# An antibody Fv against an acidic surface of a phage associated protein

The surface covered by this antibody Fv lay on a small phage associated protein from Neisseriaceae. It comprised a helix rich in aspartate and glutamate, together with neighboring strands and loops bearing aromatic and aliphatic side chains.

Target sequence: MPNFEMRYIVQDLESFEFLYPDPAGDIGLTPYIKLAGKFETRDDALTAGMDEIGEQFAVFAFWEAVES

Starting Fv: VH: QITLKESGPTLVKPTQTLTLTCTFSGFSLSDDGGGASWIRQPPGKALEWLALIYAVNLKRNNPSLKSRLTVTKDTSKNQVVLTMTNMDPVDTATYYCARQEFPLEFGYWGQGTLVTVSS VL: DIQMTQSPSSLSTSVGDRVTITCRASQGIYKFVAWYQQKPGKAPKLLIYEASKLASGVASRFSGSGSGTDFTFTISSLQPEDVATYFCQQDSKGLRTFGQGTKLEIK

The prefixes H: and L: mark the binder's heavy and light chains, and target residues carry no prefix. Numbering is sequential along each chain. Every structure and binding outcome described here was predicted by computation, not measured. Each candidate was made from, and compared with, the parent sequence, meaning the best design up to that point.

## 1. H:L58T

The replacement H:L58T was computed to be unfavorable, and the parent sequence was kept. In CDR-H2, the leucine had nestled among Y20, P21, G37 and F39, whereas the threonine candidate could not be placed reliably on the target. A shorter, more polar side chain probably suited this hydrophobic patch poorly.

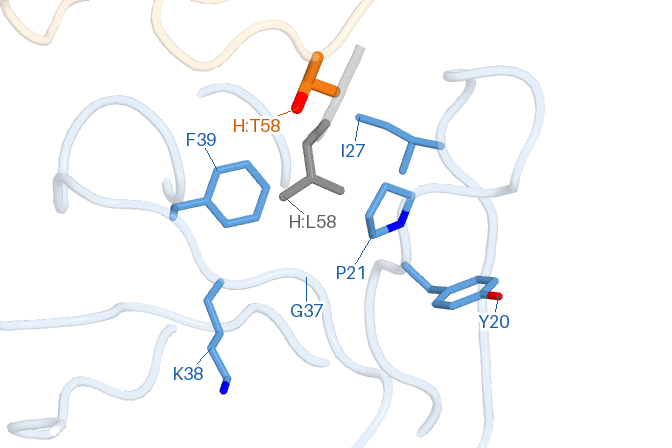
H:L58T is shown with the old side chain in gray, the new one in orange, and target residues including Y20, P21 and F39 in blue. Each close-up shows one of several predicted models, with close polar atoms joined by dashes; the discussion ignores those that don't recur across predictions.

## 2. L:Y30D

L:Y30D, in CDR-L1, was computed to be strongly favorable and entered the parent sequence. The tyrosine had rested against E55, while the aspartate made no lasting target contact. Elsewhere, H:L58 gained packing against I27 and H:N61 a hydrogen bond to D26, while H:R60 lost its packing against E52. These changes did not readily explain so large a gain.

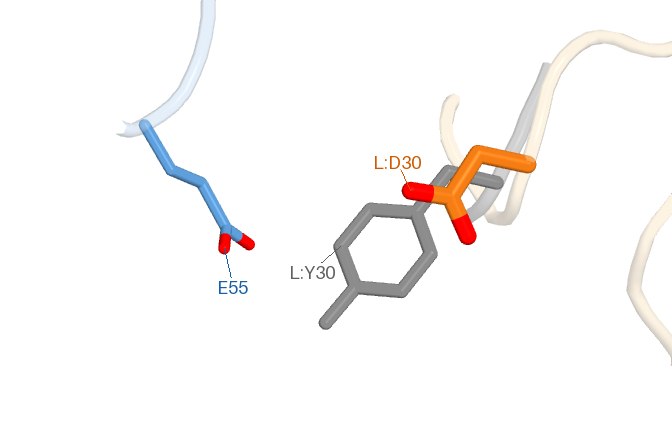
L:Y30D is shown beside target E55.

## 3. L:D91R

The charge reversal L:D91R, in CDR-L3, was computed to be favorable and was carried forward. The aspartate had held a negative charge close to D51, and the arginine formed a salt bridge with that same residue. Turning repulsion into attraction was the likely source of the benefit. H:R60 also gained a hydrogen bond to the I27 backbone, although D26 lost its hydrogen bond from H:N61 and its packing with H:K66.

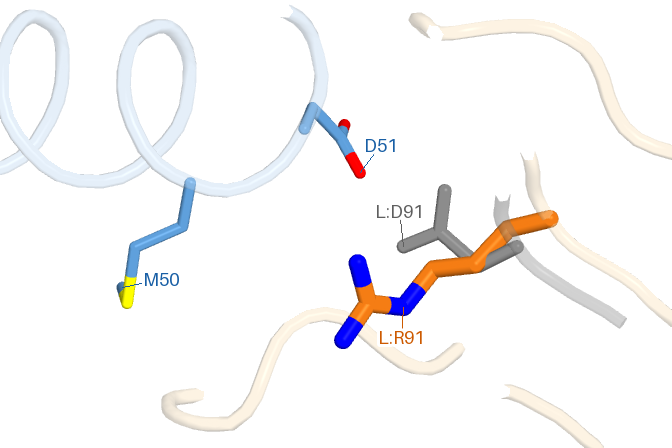
L:D91R is shown with target M50 and D51.

## 4. H:Q100L, L:I29D and L:K93R

Together, H:Q100L, L:I29D and L:K93R were computed to be favorable, and all three joined the parent sequence. In CDR-H3, the glutamine's hydrogen bond to D51 gave way to leucine packing against T47. In CDR-L3, the lysine had bonded backbone to backbone with D51, whereas the arginine hydrogen-bonded to the backbone of E52 and I53, an interaction well suited to a guanidinium group. Neither L:I29 nor L:D29 engaged the target steadily, and H:Y54 lost its packing against F39. The gain could not be assigned to any one replacement.

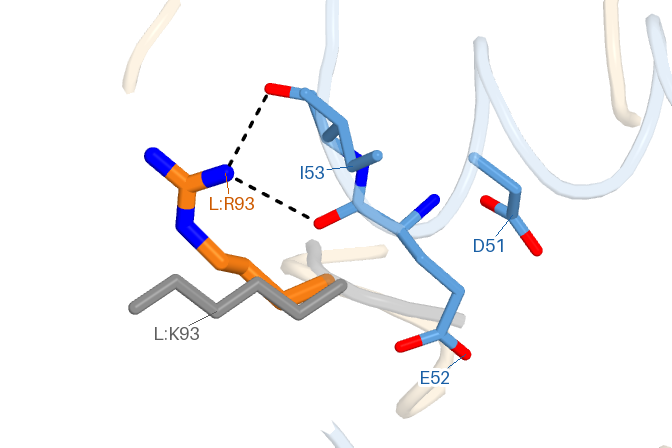
L:K93R is shown with target D51, E52 and I53.

## 5. H:A55G

H:A55G was computed to be neutral, leaving the parent sequence unchanged. The CDR-H2 alanine had leaned on F39, while glycine only grazed F39, E40 and D44. The methyl group apparently contributed little.

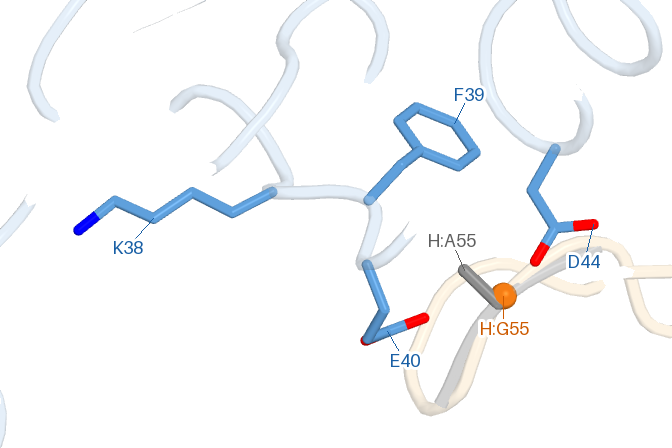
H:A55G is shown with target K38, F39, E40 and D44.

## 6. H:D32S

For H:D32S, in CDR-H1, the computed effect was neutral, and the aspartate stayed. A glancing contact with D43 was exchanged for an equally faint one with T41. The position was probably too peripheral for the loss of its charge to matter.

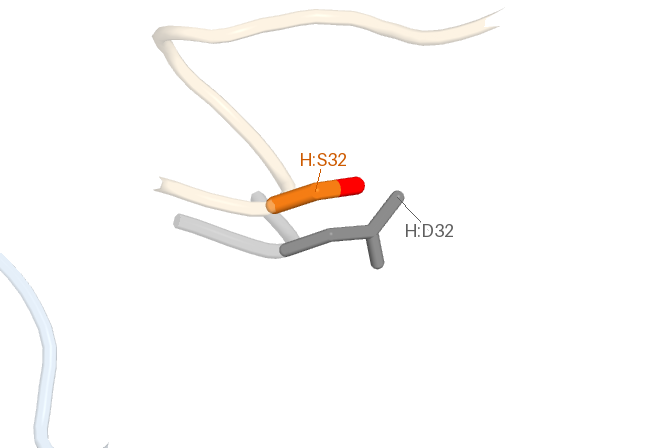
H:D32S is shown with no target residue near enough to be drawn.

## 7. H:Y54L, H:K59V and H:N61H

The CDR-H2 combination of H:Y54L, H:K59V and H:N61H was computed to be neutral and was not adopted. The tyrosine had lain against I27, T47, A48, D51 and E52, with hydrogen bonds to D51 and E52, but leucine kept only the A48 contact. H:V59 preserved the backbone hydrogen bond with I27, and H:H61 bonded to D26 as the parent's asparagine had. Packing of H:V56 against E40 and the salt bridge from framework H:K73 to D44 disappeared. The contacts left unexplained why these losses carried no apparent cost.

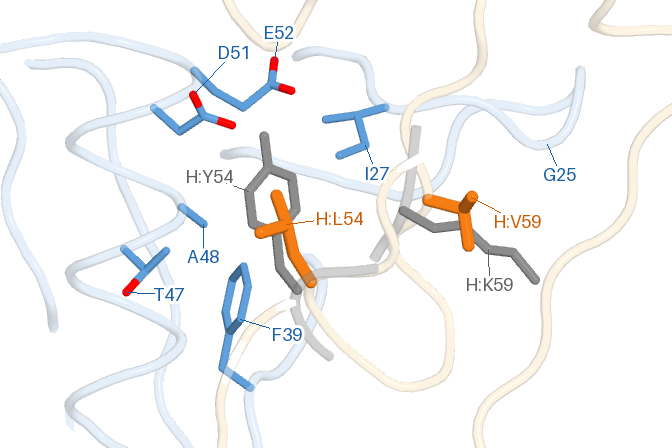
H:Y54L and H:K59V are shown with target residues including I27, A48, D51 and E52.

## 8. H:R60M

The candidate carrying H:R60M, in CDR-H2, was computed to be unfavorable and was set aside. The arginine had lain along I27, hydrogen-bonded to its backbone and formed a salt bridge with E52. Methionine merely brushed D26 and E52. The H:L58 contact with P21 and the backbone bond between L:G94 and D51 were also lost. A long side chain without arginine's charge and hydrogen-bond donors seemed insufficient here.

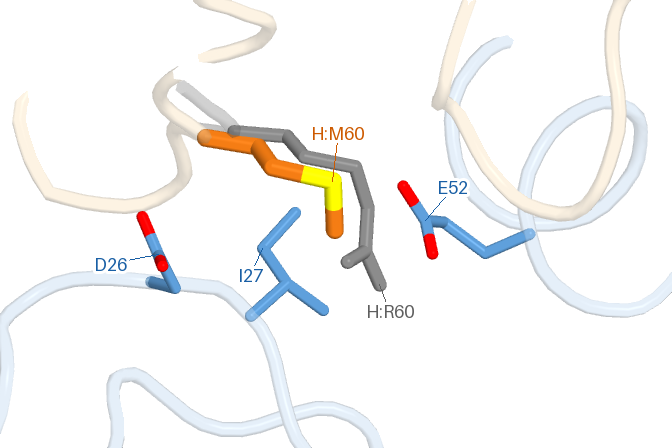
H:R60M is shown with target D26, I27 and E52.

## 9. H:G33Y, H:R60F and H:F102Y

Combining H:G33Y, H:R60F and H:F102Y was computed to be strongly unfavorable, so the parent sequence stood. Beforehand, H:G33 had skimmed T41 and D44, H:R60 had engaged I27 and E52, and H:F102 had rested on M50. Afterward, no dependable arrangement of the complex emerged. Loss of the arginine plausibly contributed, given candidate 8, but the effects of the new tyrosines could not be separated from it.

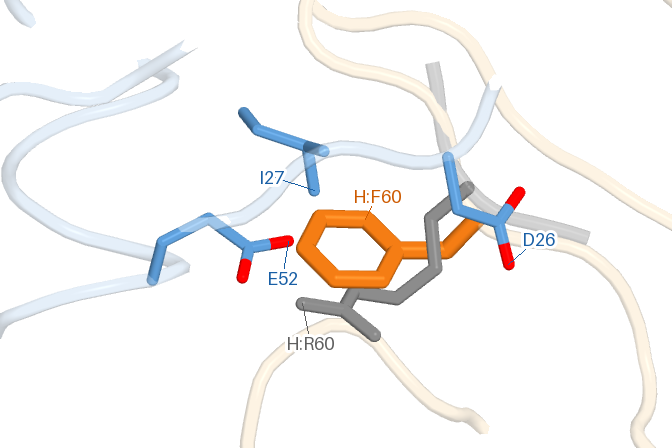
H:R60F is shown with target D26, I27 and E52, the candidate being laid onto the parent's pose.

## 10. H:V56N, H:R60H and L:R93H

H:V56N, H:R60H and L:R93H were jointly computed to be strongly unfavorable, and none was kept. H:N56 packed against F39, giving up the valine's packing and backbone hydrogen bond with E40. H:H60 still touched I27 but no longer bonded to its backbone, and a hydrogen bond replaced the salt bridge to E52. L:H93 reached the backbone of E52 but not I53.

Nearby, H:A55 traded F39 for D44, while H:Y54 lost its packing with T47 and H:L58 with G37. Histidine, shorter and mostly uncharged, may have been a poor substitute for arginine on this acidic surface, although no replacement was tested alone.

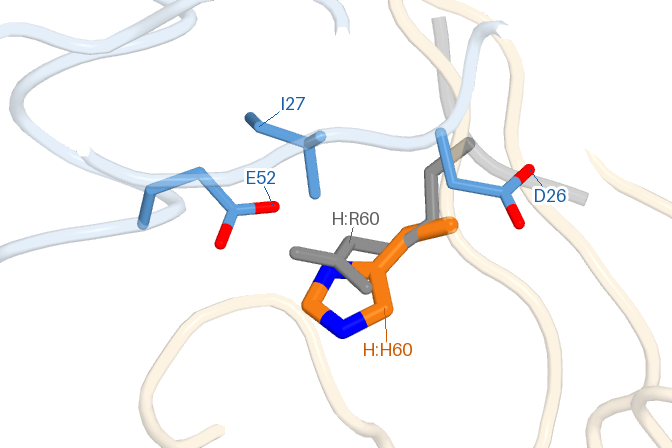
H:R60H is shown with target D26, I27 and E52.

## 11. H:Y54M

On its own, H:Y54M was computed to be strongly unfavorable, and the tyrosine was retained. Methionine packed only against T47 and D51, without the tyrosine's hydrogen bonds, and the Fv shifted on the target. H:L58 now met A48, L:F32 met G54, and L:K31 formed a salt bridge with E55. Lost were the backbone hydrogen bonds from H:G34 to D44 and H:V56 to E40, along with the H:A55 contact with F39.

Because leucine had been tolerated in candidate 7, albeit alongside other replacements, the missing ring and hydroxyl were an incomplete explanation. The shift that accompanied methionine may have mattered more.

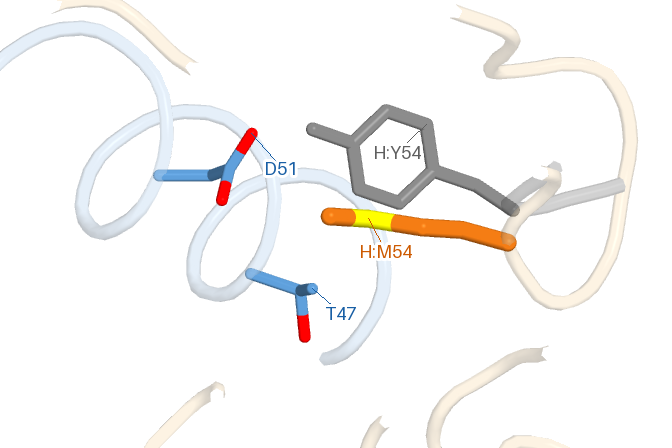
H:Y54M is shown with target T47 and D51, the parent being laid onto the new pose.

## 12. L:G94R

The computed effect of L:G94R, in CDR-L3, was unfavorable, and glycine remained. Its backbone-to-backbone hydrogen bond with D51 was replaced by a salt bridge from the arginine to E52, while H:Y54 regained contact with F39. The new ion pair apparently did not compensate for the backbone bond, or for a loop shape that glycine permitted.

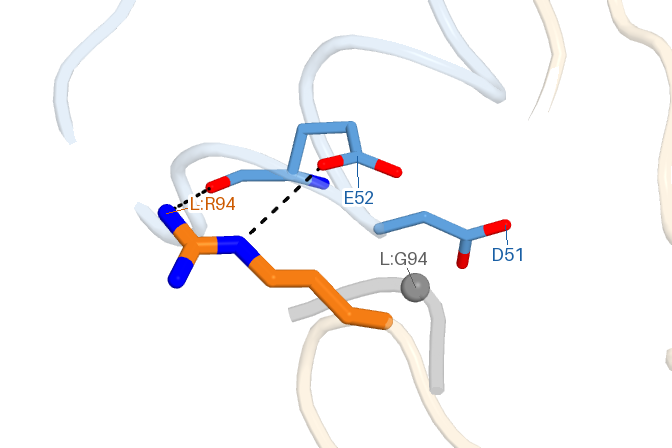
L:G94R is shown with target D51 and E52.

## 13. H:L100M

H:L100M was computed to make little difference and was not carried forward. Where leucine had packed against T47, methionine lay only loosely near T47 and D51. New packing of H:Y54 with F39 and H:R60 with E52 may have offset the loss of backbone hydrogen bonds from H:K59 to I27 and H:N61 to D26.

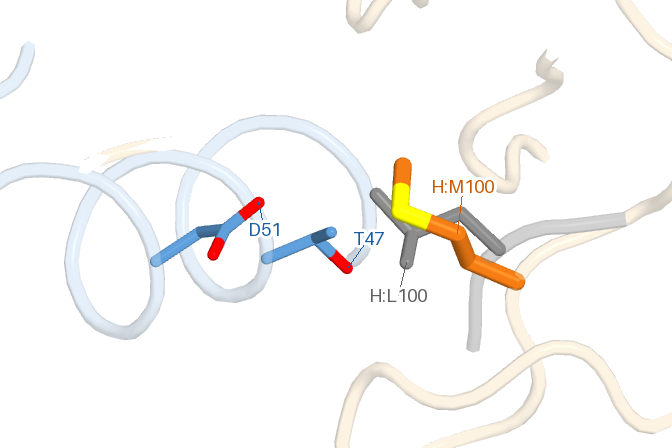
H:L100M is shown with target T47 and D51.

## 14. H:G33L, H:Y54E and H:A55Y

The candidate with H:G33L, H:Y54E and H:A55Y was computed to be strongly unfavorable and was discarded. In the parent, H:G33 had sat lightly by T41 and D44, H:Y54 had spanned I27 and the helix, and H:A55 had touched F39. The candidate's placement was too uncertain to assign contacts. Repulsion of the glutamate by D51 and E52, or crowding by the enlarged side chains, were possible causes that could not be distinguished.

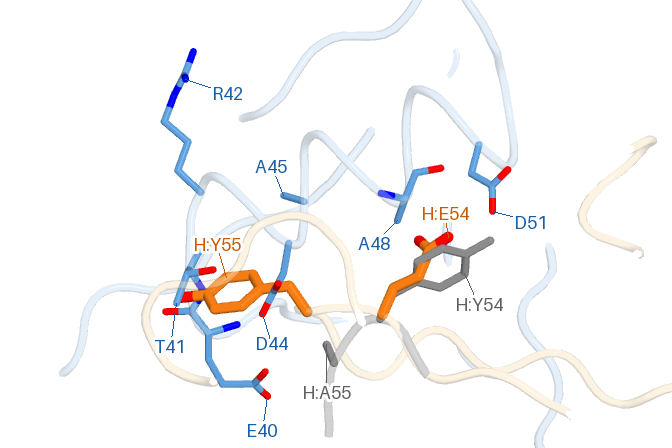
H:Y54E and H:A55Y are laid onto the parent's pose, with target residues including E40, D44, A48 and D51.

## 15. H:A55P

H:A55P was computed to be strongly unfavorable, and the parent sequence was kept. Alanine had contacted F39, but with proline the Fv found no well-defined position. Since glycine had been tolerated, the likelier cause lay in the backbone: proline restricts its angles and removes an amide hydrogen, which could have distorted CDR-H2.

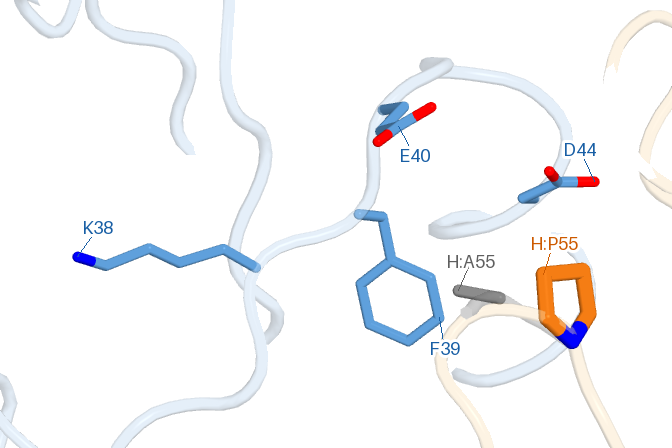
H:A55P is shown with target K38, F39, E40 and D44.

## What the predictions favored

The best design was candidate 4, which carried H:Q100L, L:I29D, L:Y30D, L:D91R and L:K93R. It was computed to be far more favorable than the start, and its interface was predicted with confidence.

Final Fv: VH: QITLKESGPTLVKPTQTLTLTCTFSGFSLSDDGGGASWIRQPPGKALEWLALIYAVNLKRNNPSLKSRLTVTKDTSKNQVVLTMTNMDPVDTATYYCARLEFPLEFGYWGQGTLVTVSS VL: DIQMTQSPSSLSTSVGDRVTITCRASQGDDKFVAWYQQKPGKAPKLLIYEASKLASGVASRFSGSGSGTDFTFTISSLQPEDVATYFCQQRSRGLRTFGQGTKLEIK

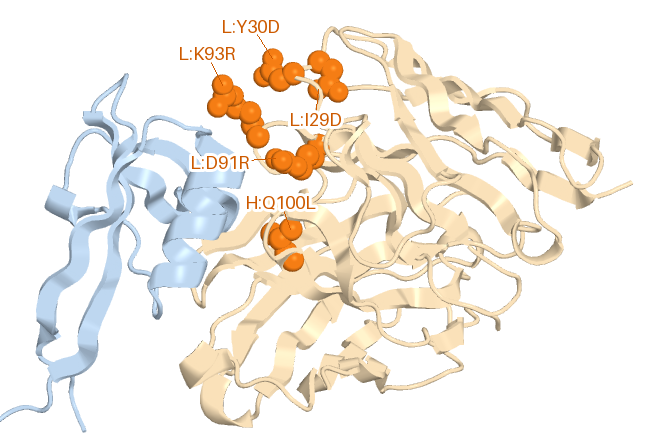
The final complex is shown with the target in pale blue, the binder in pale orange, and side chains that differ from the start as orange spheres.

CDR-H2 carried much of the modelled interface. The predictions favored leucine at H:58 against the patch around Y20, P21, I27 and F39, arginine at H:60 linking I27 to E52, and alanine or glycine at H:55. Tyrosine was the best-supported choice at H:54, with leucine tolerated in one combination. In CDR-H3, hydrophobic H:L100, H:F102 and H:L104 covered the helix around T47 and M50, and methionine served about equally at H:100.

On the light chain, the predictions favored arginine at L:91, which joined L:R96 in pairing with D51, and glycine at L:94. L:R93 bonded to the helix backbone but was supported only as part of a group. Aspartate was strongly preferred to tyrosine at L:30, despite making no steady contact.

The predictions argued against an acidic side chain facing D51, proline at H:55, methionine at H:54, threonine at H:58 and removal of H:R60. Positive charge was favored where it replaced a repulsion, but not where it displaced the backbone hydrogen bond of L:G94.